Researcher: The target is the toxin component of a Pseudomonas toxin-antitoxin system: MVNTTSKPRYDLRSMQRAAKEARGLTITPRARQDAENLGYDLPGIRSLVARLEPSDFDHVWILKDDRGRVKLDIEGKEIAMDVYSPWIEAPNGDRCRIYLKMKLTHNTFAITSIQSFHQKRK

The starting binder is a nanobody: QVQLVESGGGLVQPGGSLRLSCVDSRSLIRSFKVNWYRQAPGKERELVAALDPGGDTYYADSVKGRFTISRDNAKNTVYLQMRDLKPEDTAVYYCNLGLLHPGGSDPWGQGTQVTVSS

A model of the two together, with the target as the first chain:
């Protein structure tokens, strides 16, 4: 759900469009393993991303150091990711809410990078 | 498998009010997010409002302050209270569970028509 003042840092449609392309989706090894534990294969992960709605948005995650200070990239900007928390019925049959942390990068072409894909704690 | 049934639409003058209902015969609305969408002729279906089990809400910018989503668990019903209706609110309104399945989307119901005419 939308937080009071927080808006997504990345356009959801753009992330979904990138994730449909063969080279437009990357997933960390840990996120991939967590998705597989729920029974998702790569096509299943792509389908899940494609079906996210704005109301699935939870909050912006911002990289911070050990002291809670915002870490900046080499251009002096926050390193931010969008967290989506949809309710799912996973391929393994589990019904749960997930913590899906993603960002959109753009170099030669747009790439949606999934950094977390695990069951959300209550 | 899960089917939510929409009702409460009708013809109303600008500035009027309507309350739409979304009824779930299997009581799943208390366990999952419920979404309201609308689709006007020639336009894409858009998410209008959502209510999660914890009571958190979402509203599209176009309806904030005018529409209110609520739930009555005893009646297995989610409501969309629409106030200050405008011609641009004219659409078929649909409700659906915000639950993502591996094989596809939940089927859409027939919806309920809301027509706001001067």
């Amino acid at each position: 759900m939308v937080n009071t003042t927080s808006k997504p840092r990345y356009d959801l449609r753009s992330m979904q469009r990138a994730a449909k392309e063969a080279r437009g989706l990357t997933i960390t090894p840990r996120a991939r393993q967590d998705a597989e534990n729920l029974g998702y294969d790569l096509p299943g992960i792509r389908s899940l991303v494609a079906r996210l709605e704005p109301s699935d948005f939870d909050h912006v995650w911002i990289l911070k150091d050990d002291r809670g200070r915002v870490k900046l990239d080499i251009e002096g900007k926050e390193i931010a990711m969008d967290v989506y928390s949809p309710w799912i019925e996973a391929p393994n049959g589990d019904r749960c809410r997930i913590y899906l942390k993603m960002k959109l990068t753009h170099n030669t072409f747009a790439i949606t990078s999934i950094q977390s894909f695990h069951q959300k704690r209550k | 498998q899960v089917q939510l049934v929409e009702s409460g639409g009708g013809l109303v003058q600008p500035g009027g009010s309507l309350r739409l209902s979304c009824v779930d015969s299997r009581s799943l609305i208390r366990s999952f997010k419920v979404n309201w969408y609308r689709q006007a002729p020639g336009k894409e279906r858009e998410l209008v409002a959502a209510l999660d089990p914890g009571g958190d809400t979402y509203y599209a910018d176009s309806v904030k302050g005018r529409f209110t989503i609520s739930r009555d668990n005893a009646k297995n019903t989610v409501y969309l209270q629409m106030r200050d209706l405008k011609p641009e609110d004219t659409a078929v309104y649909y409700c659906n569970l915000g639950l993502l399945h591996p094989g596809g989307s939940d089927p859409w119901g027939q919806g309920t028509q809301v027509t706001v005419s001067s």

Where do they meet?

Modeller: The nanobody covers target residues R51 to D56, a partly helical stretch, and strands carrying W87, I88, E89 and R95. Numbering is sequential along each chain, not an antibody scheme. Every structure and outcome here comes from prediction rather than measurement.

Researcher: The first trial makes K33R, Y58L and H101A. Binder K33 bonds to target S55 and D56, Y58 lies against target M1, P54 and S55, and H101 hydrogen-bonds to target R51 and E89. Do these changes reduce the hold?

Modeller: Yes, the predicted hold is greatly reduced. No reliable pose emerges, so the contacts cannot say why.

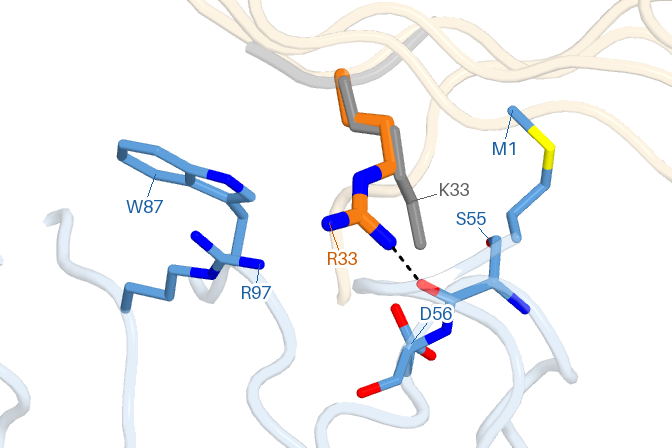
K33R, with the old side chain gray, the new one orange, and target residues including S55 and D56 blue. Each close-up shows one of several predicted models, with close polar atoms joined by dashes; the text goes by what most predictions agree on, which may be fewer bonds.

Researcher: Binder H101 bonds to target R51 and E89, P102 touches target P91, and G104's backbone bonds to target R51. With H101P, P102G and G104S, does the binder hold any differently?

Modeller: Yes, it is predicted to lose much of its hold, and its placement is uncertain. Moving proline and glycine around may distort CDR3.

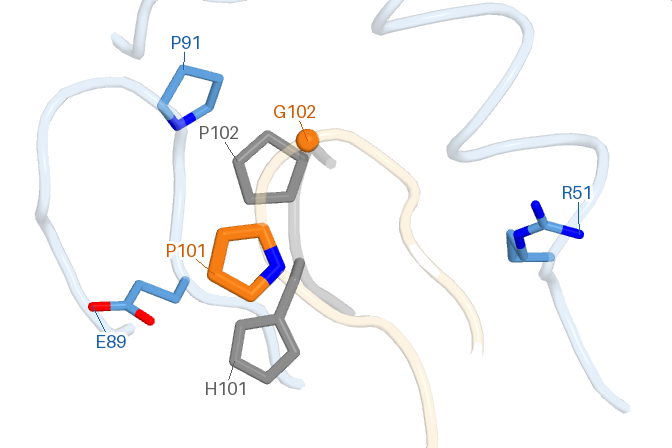
H101P and P102G with target R51, E89 and P91.

Researcher: What's the verdict on D56S, L99I and H101S? Binder D56 touches target M1, L99 touches target W87 and I88, and H101 bonds to target R51 and E89.

Modeller: Indifferent: no real change in predicted binding, so the start remains the incumbent. S56 loses contact, I99 adds target E89, and S101 keeps both hydrogen bonds, suggesting the histidine ring is dispensable.

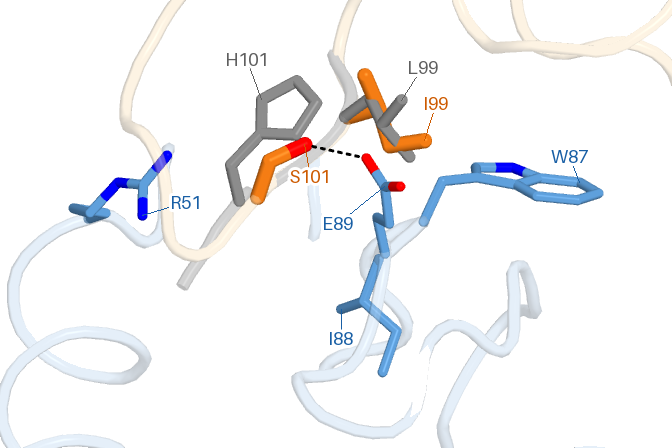
L99I and H101S with target R51, W87, I88 and E89.

Researcher: Binder N35 and A50 graze target S55, and A50 also grazes target M1. N35Y with A50Y would impair recognition. True?

Modeller: True, predicted recognition suffers badly. There is no dependable pose, but two tyrosines may overcrowd this space.

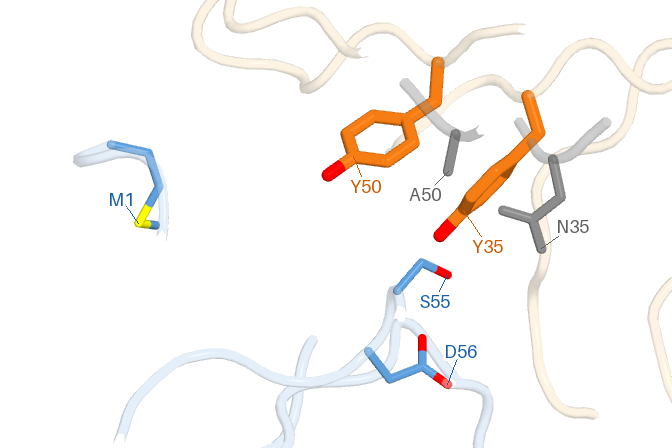
N35Y and A50Y with target M1, S55 and D56.

Researcher: Binder F32 rests on target W87 and R95. L100 nestles against target L48, R51 and P86, its backbone pairing with target W87 and E89, and H101 bonds to target R51 and E89. Do F32L, L100F and H101K reduce the hold?

Modeller: Yes, the computed hold is reduced, with no trustworthy pose. Phenylalanine might fit L100's niche poorly, but no change is isolated.

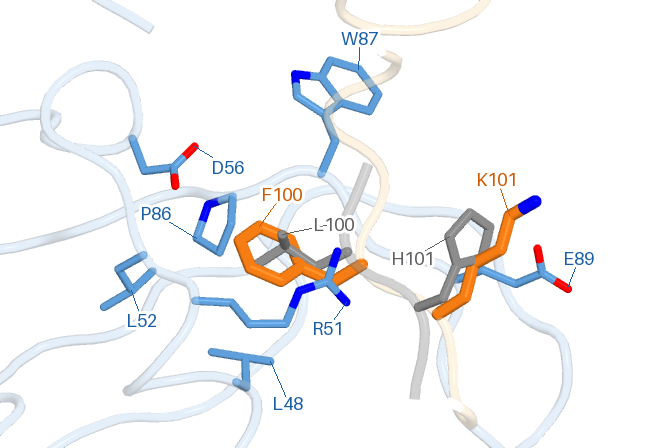
L100F and H101K with target L48, R51, P86 and E89.

Researcher: Binder K33 bonds to target S55 and D56, while G98 only brushes target W87. Does swapping in K33R and G98R alter the hold?

Modeller: Not really; the prediction is much the same and the incumbent stays. R98 forms salt bridges with target E53 and D56, and R33 keeps lysine's partners. Lost packing by binder Y37 and L47 may offset the gains.

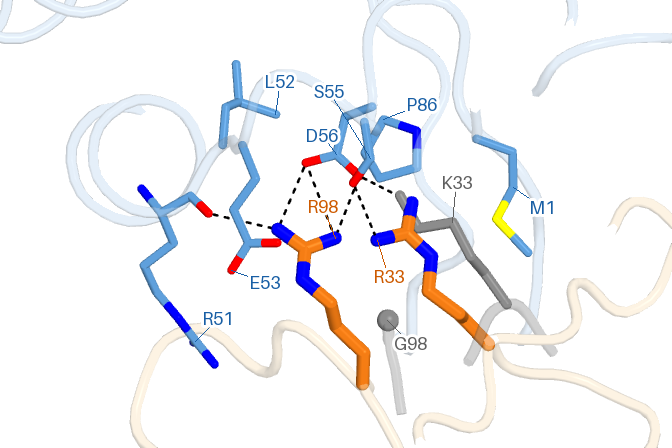
K33R and G98R with target R51, E53, S55 and D56.

Researcher: Binder N35 skims target S55, and Y58 covers target M1, P54 and S55. What's the verdict on N35Q with Y58T?

Modeller: Unfavorable: much weaker predicted binding, without a settled pose. Crowding at 35 or lost packing at 58 could be responsible.

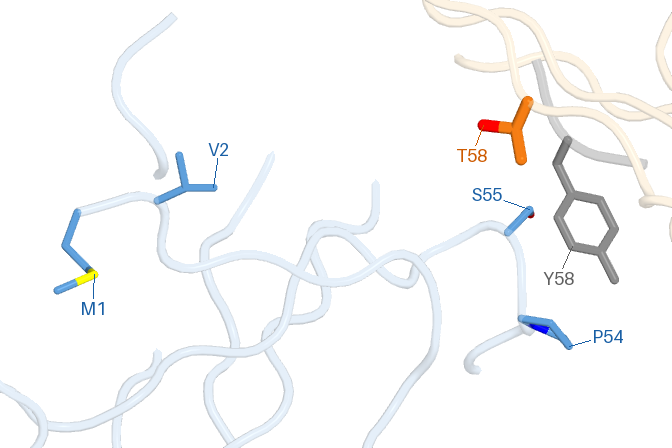
Y58T with target M1, V2, P54 and S55.

Researcher: Binder G54 has no steady contact, G98 brushes target W87, and L99 touches target W87 and I88. G54E, G98R and L99I would impair recognition. True?

Modeller: Not true; predicted recognition improves greatly, making this the incumbent. E54 lies against target W87 and forms a salt bridge with target R97. R98 pairs with target E53 and D56 and bonds to target R51's backbone, while I99 pairs backbones with target E89. G98R and L99I each appeared in neutral trials, so E54 or the combination probably matters.

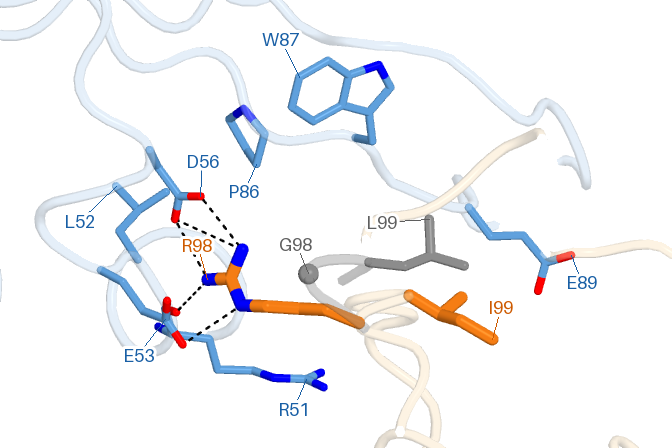
G98R and L99I with target R51, E53, D56 and E89.

Researcher: Binder D52 now touches target M1 and W87, E54 meets target W87 and R97, and H101 meets target R51 and E89. Do D52N, E54G and H101S loosen the hold?

Modeller: Yes, the modelled hold is reduced. S101 keeps its contacts and N52 keeps target W87, but G54 loses both partners, the likeliest cause.

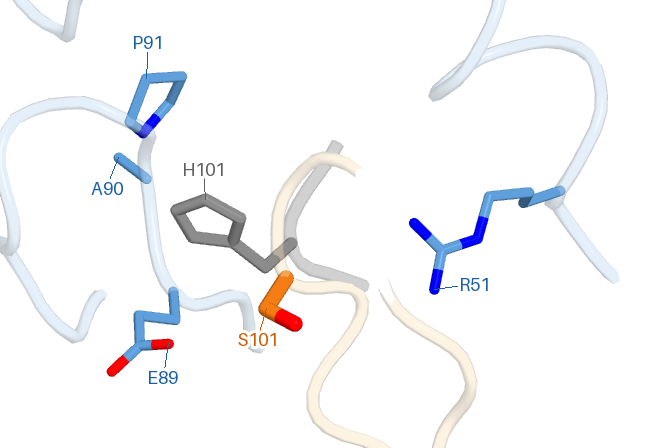
H101S with target R51, E89, A90 and P91.

Researcher: Binder L51 grazes target M1, D52 touches target M1 and W87, and H101 meets target R51 and E89. With L51T, D52E and H101N, is the hold different?

Modeller: Yes, it falls sharply in the prediction. E52 gains a salt bridge to target R97 and N101 keeps its contacts, though binder I99 loses packing against target E89. The contacts don't explain so large a drop.

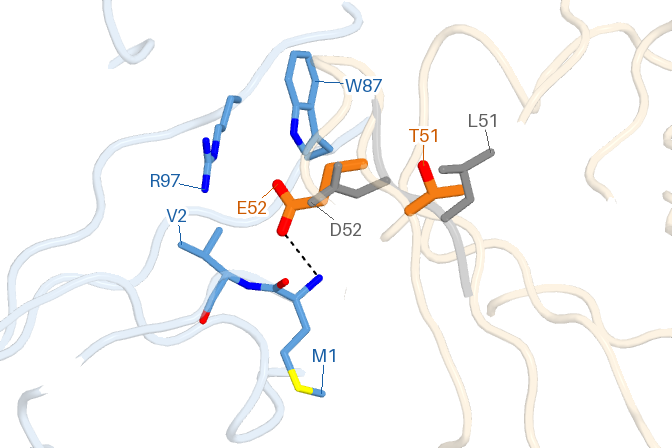
D52E and L51T with target M1, W87 and R97.

Researcher: What's the verdict on L28E with P102W? Binder L28 hardly reaches target R95, and P102 sits against target Y40 and P91.

Modeller: Unfavorable: far weaker expected binding. W102 touches target A90 and P91 and pairs backbones with target E89, while binder I99 loses that pairing. Proline may have been holding the loop in shape, though L28E could contribute.

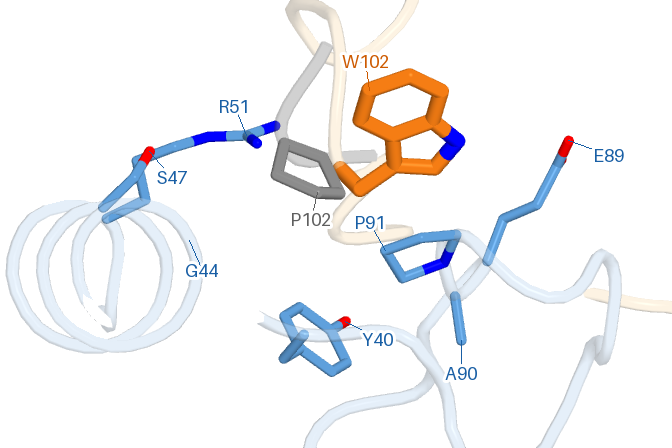
P102W with target Y40, E89, A90 and P91.

Researcher: Binder D52 touches target M1 and W87, and G104's backbone bonds to target R51. D52M with G104Q would impair recognition. True?

Modeller: Not true; predicted recognition stays steady, and the incumbent remains. M52 still rests on target W87 and Q104 keeps the backbone bond, which may be why little changes.

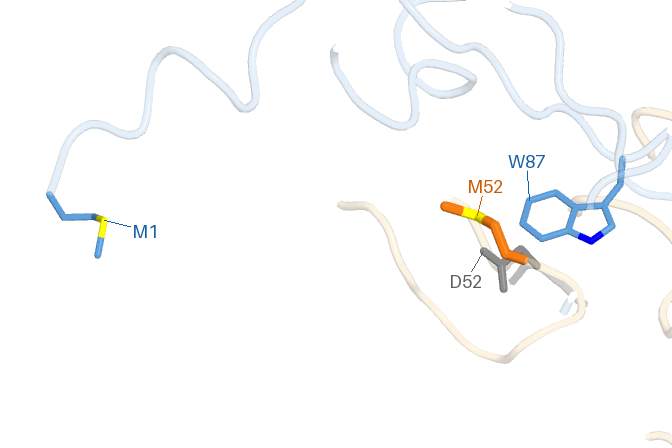
D52M with target M1 and W87.

Researcher: Binder H101 and G104 bond to target R51 through their backbones, and H101 leans on target E89. Do H101A and G104E reduce the hold?

Modeller: No, the predicted hold becomes firmer, and both changes join the incumbent. The backbone bonds persist, while binder positions 99 and 101 stop packing against target E89. Glutamate may suit the positive target R51, but no salt bridge from it appears, so the gain is not clearly explained.

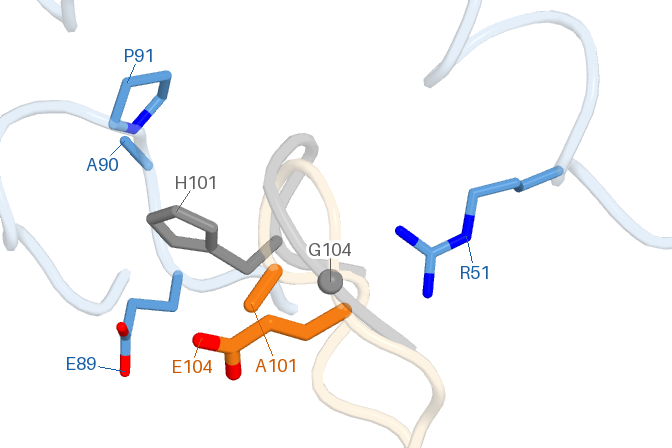
H101A and G104E with target R51, E89, A90 and P91.

Researcher: Binder R26 sits near the similarly charged target R95, and D106 forms a salt bridge with target R51. With R26E and D106K, does the binder hold any differently?

Modeller: Yes, it loses much of its computed hold. Neither new residue makes steady contact, and binder F32 comes away from target I88 and E89. Reversing the charge beside target R51 probably costs more than any relief near target R95.

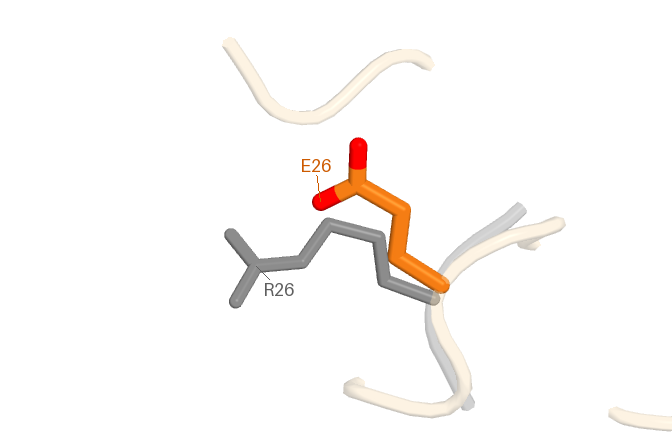
R26E, with the old binder laid onto the new pose and no target residue near enough to draw.

Researcher: Binder F32 lies against target W87, I88, E89 and R95, and R98 bonds to target R51, E53 and D56. What's the verdict on F32P with R98N?

Modeller: Unfavorable: much weaker predicted binding, and the pose shifts. P32 loses contact, and N98 offers only a hydrogen bond to target D56. Losing the aromatic ring and the positive charge could both contribute.

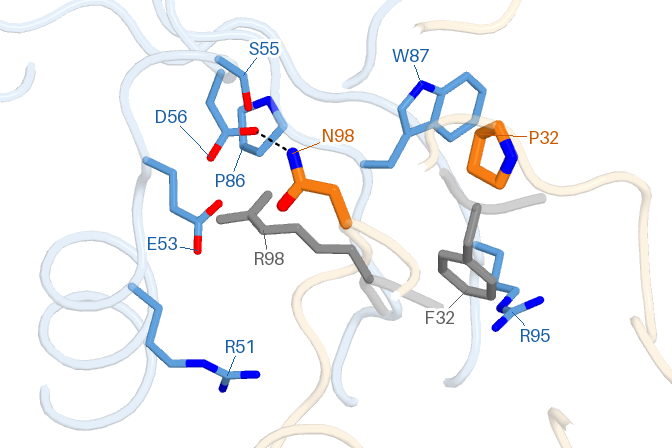
R98N and F32P with target E53, D56, W87 and R95.

Researcher: In the incumbent, binder K33 only skims target S55, while V34 and Y58 make no lasting contact. K33R, V34T and Y58L would impair recognition. True?

Modeller: Not true; predicted recognition improves, and this becomes the incumbent. R33 hydrogen-bonds to target S55 and forms a salt bridge with target D56, a plausible source of the gain, though it is not isolated. T34 makes no steady contact, and L58 grazes target N3 and S55. K33R, Y58L and H101A together fare badly in the starting binder, so their effect appears to depend on the other changes.

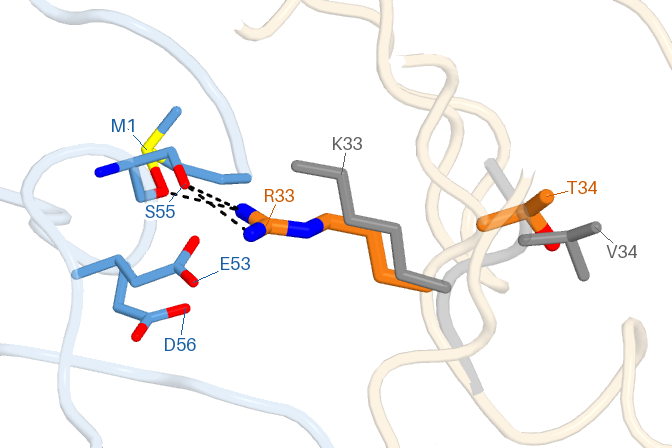
K33R and V34T with target M1, E53, S55 and D56.

Researcher: Which design is best overall?

Modeller: This incumbent, with a confidently modelled interface and far better predicted binding than the start. It carries K33R, V34T, G54E, Y58L, G98R, L99I, H101A and G104E: QVQLVESGGGLVQPGGSLRLSCVDSRSLIRSFRTNWYRQAPGKERELVAALDPEGDTLYADSVKGRFTISRDNAKNTVYLQMRDLKPEDTAVYYCNLRILAPGESDPWGQGTQVTVSS

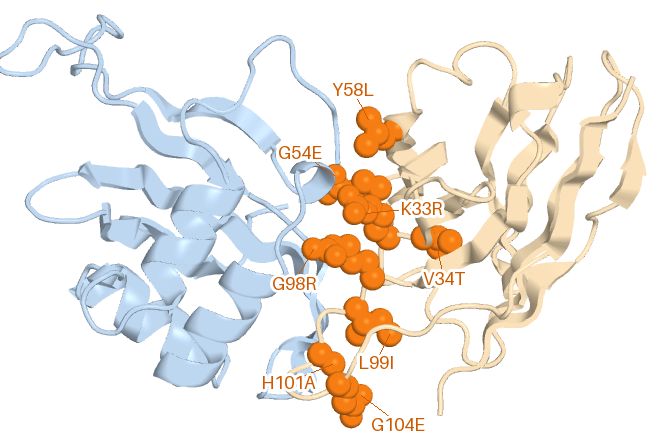
The final complex, with the target pale blue, the binder pale orange and the changed side chains as orange spheres.

Researcher: What does this target want from a binder?

Modeller: The predictions favor complementary charges: arginines at binder 33 and 98 for the acidic patch of target E53 and D56, glutamate at 54 for target R97, and aspartate at 106 for target R51. They also favor keeping aromatic binder F32 against the target strands, leucine at 100 beside target L48 and P86, and proline at 102 against target P91. Binder 99, 101 and 104 bond through their backbones, with isoleucine, alanine and glutamate in the best design.

Designs with larger residues at binder 35 and 50, replacements for F32, L100 or P102, or loss of the matching charge at 54, 98 or 106 fare worse in the predictions. Since the changes always come in groups, each single-position preference remains an inference.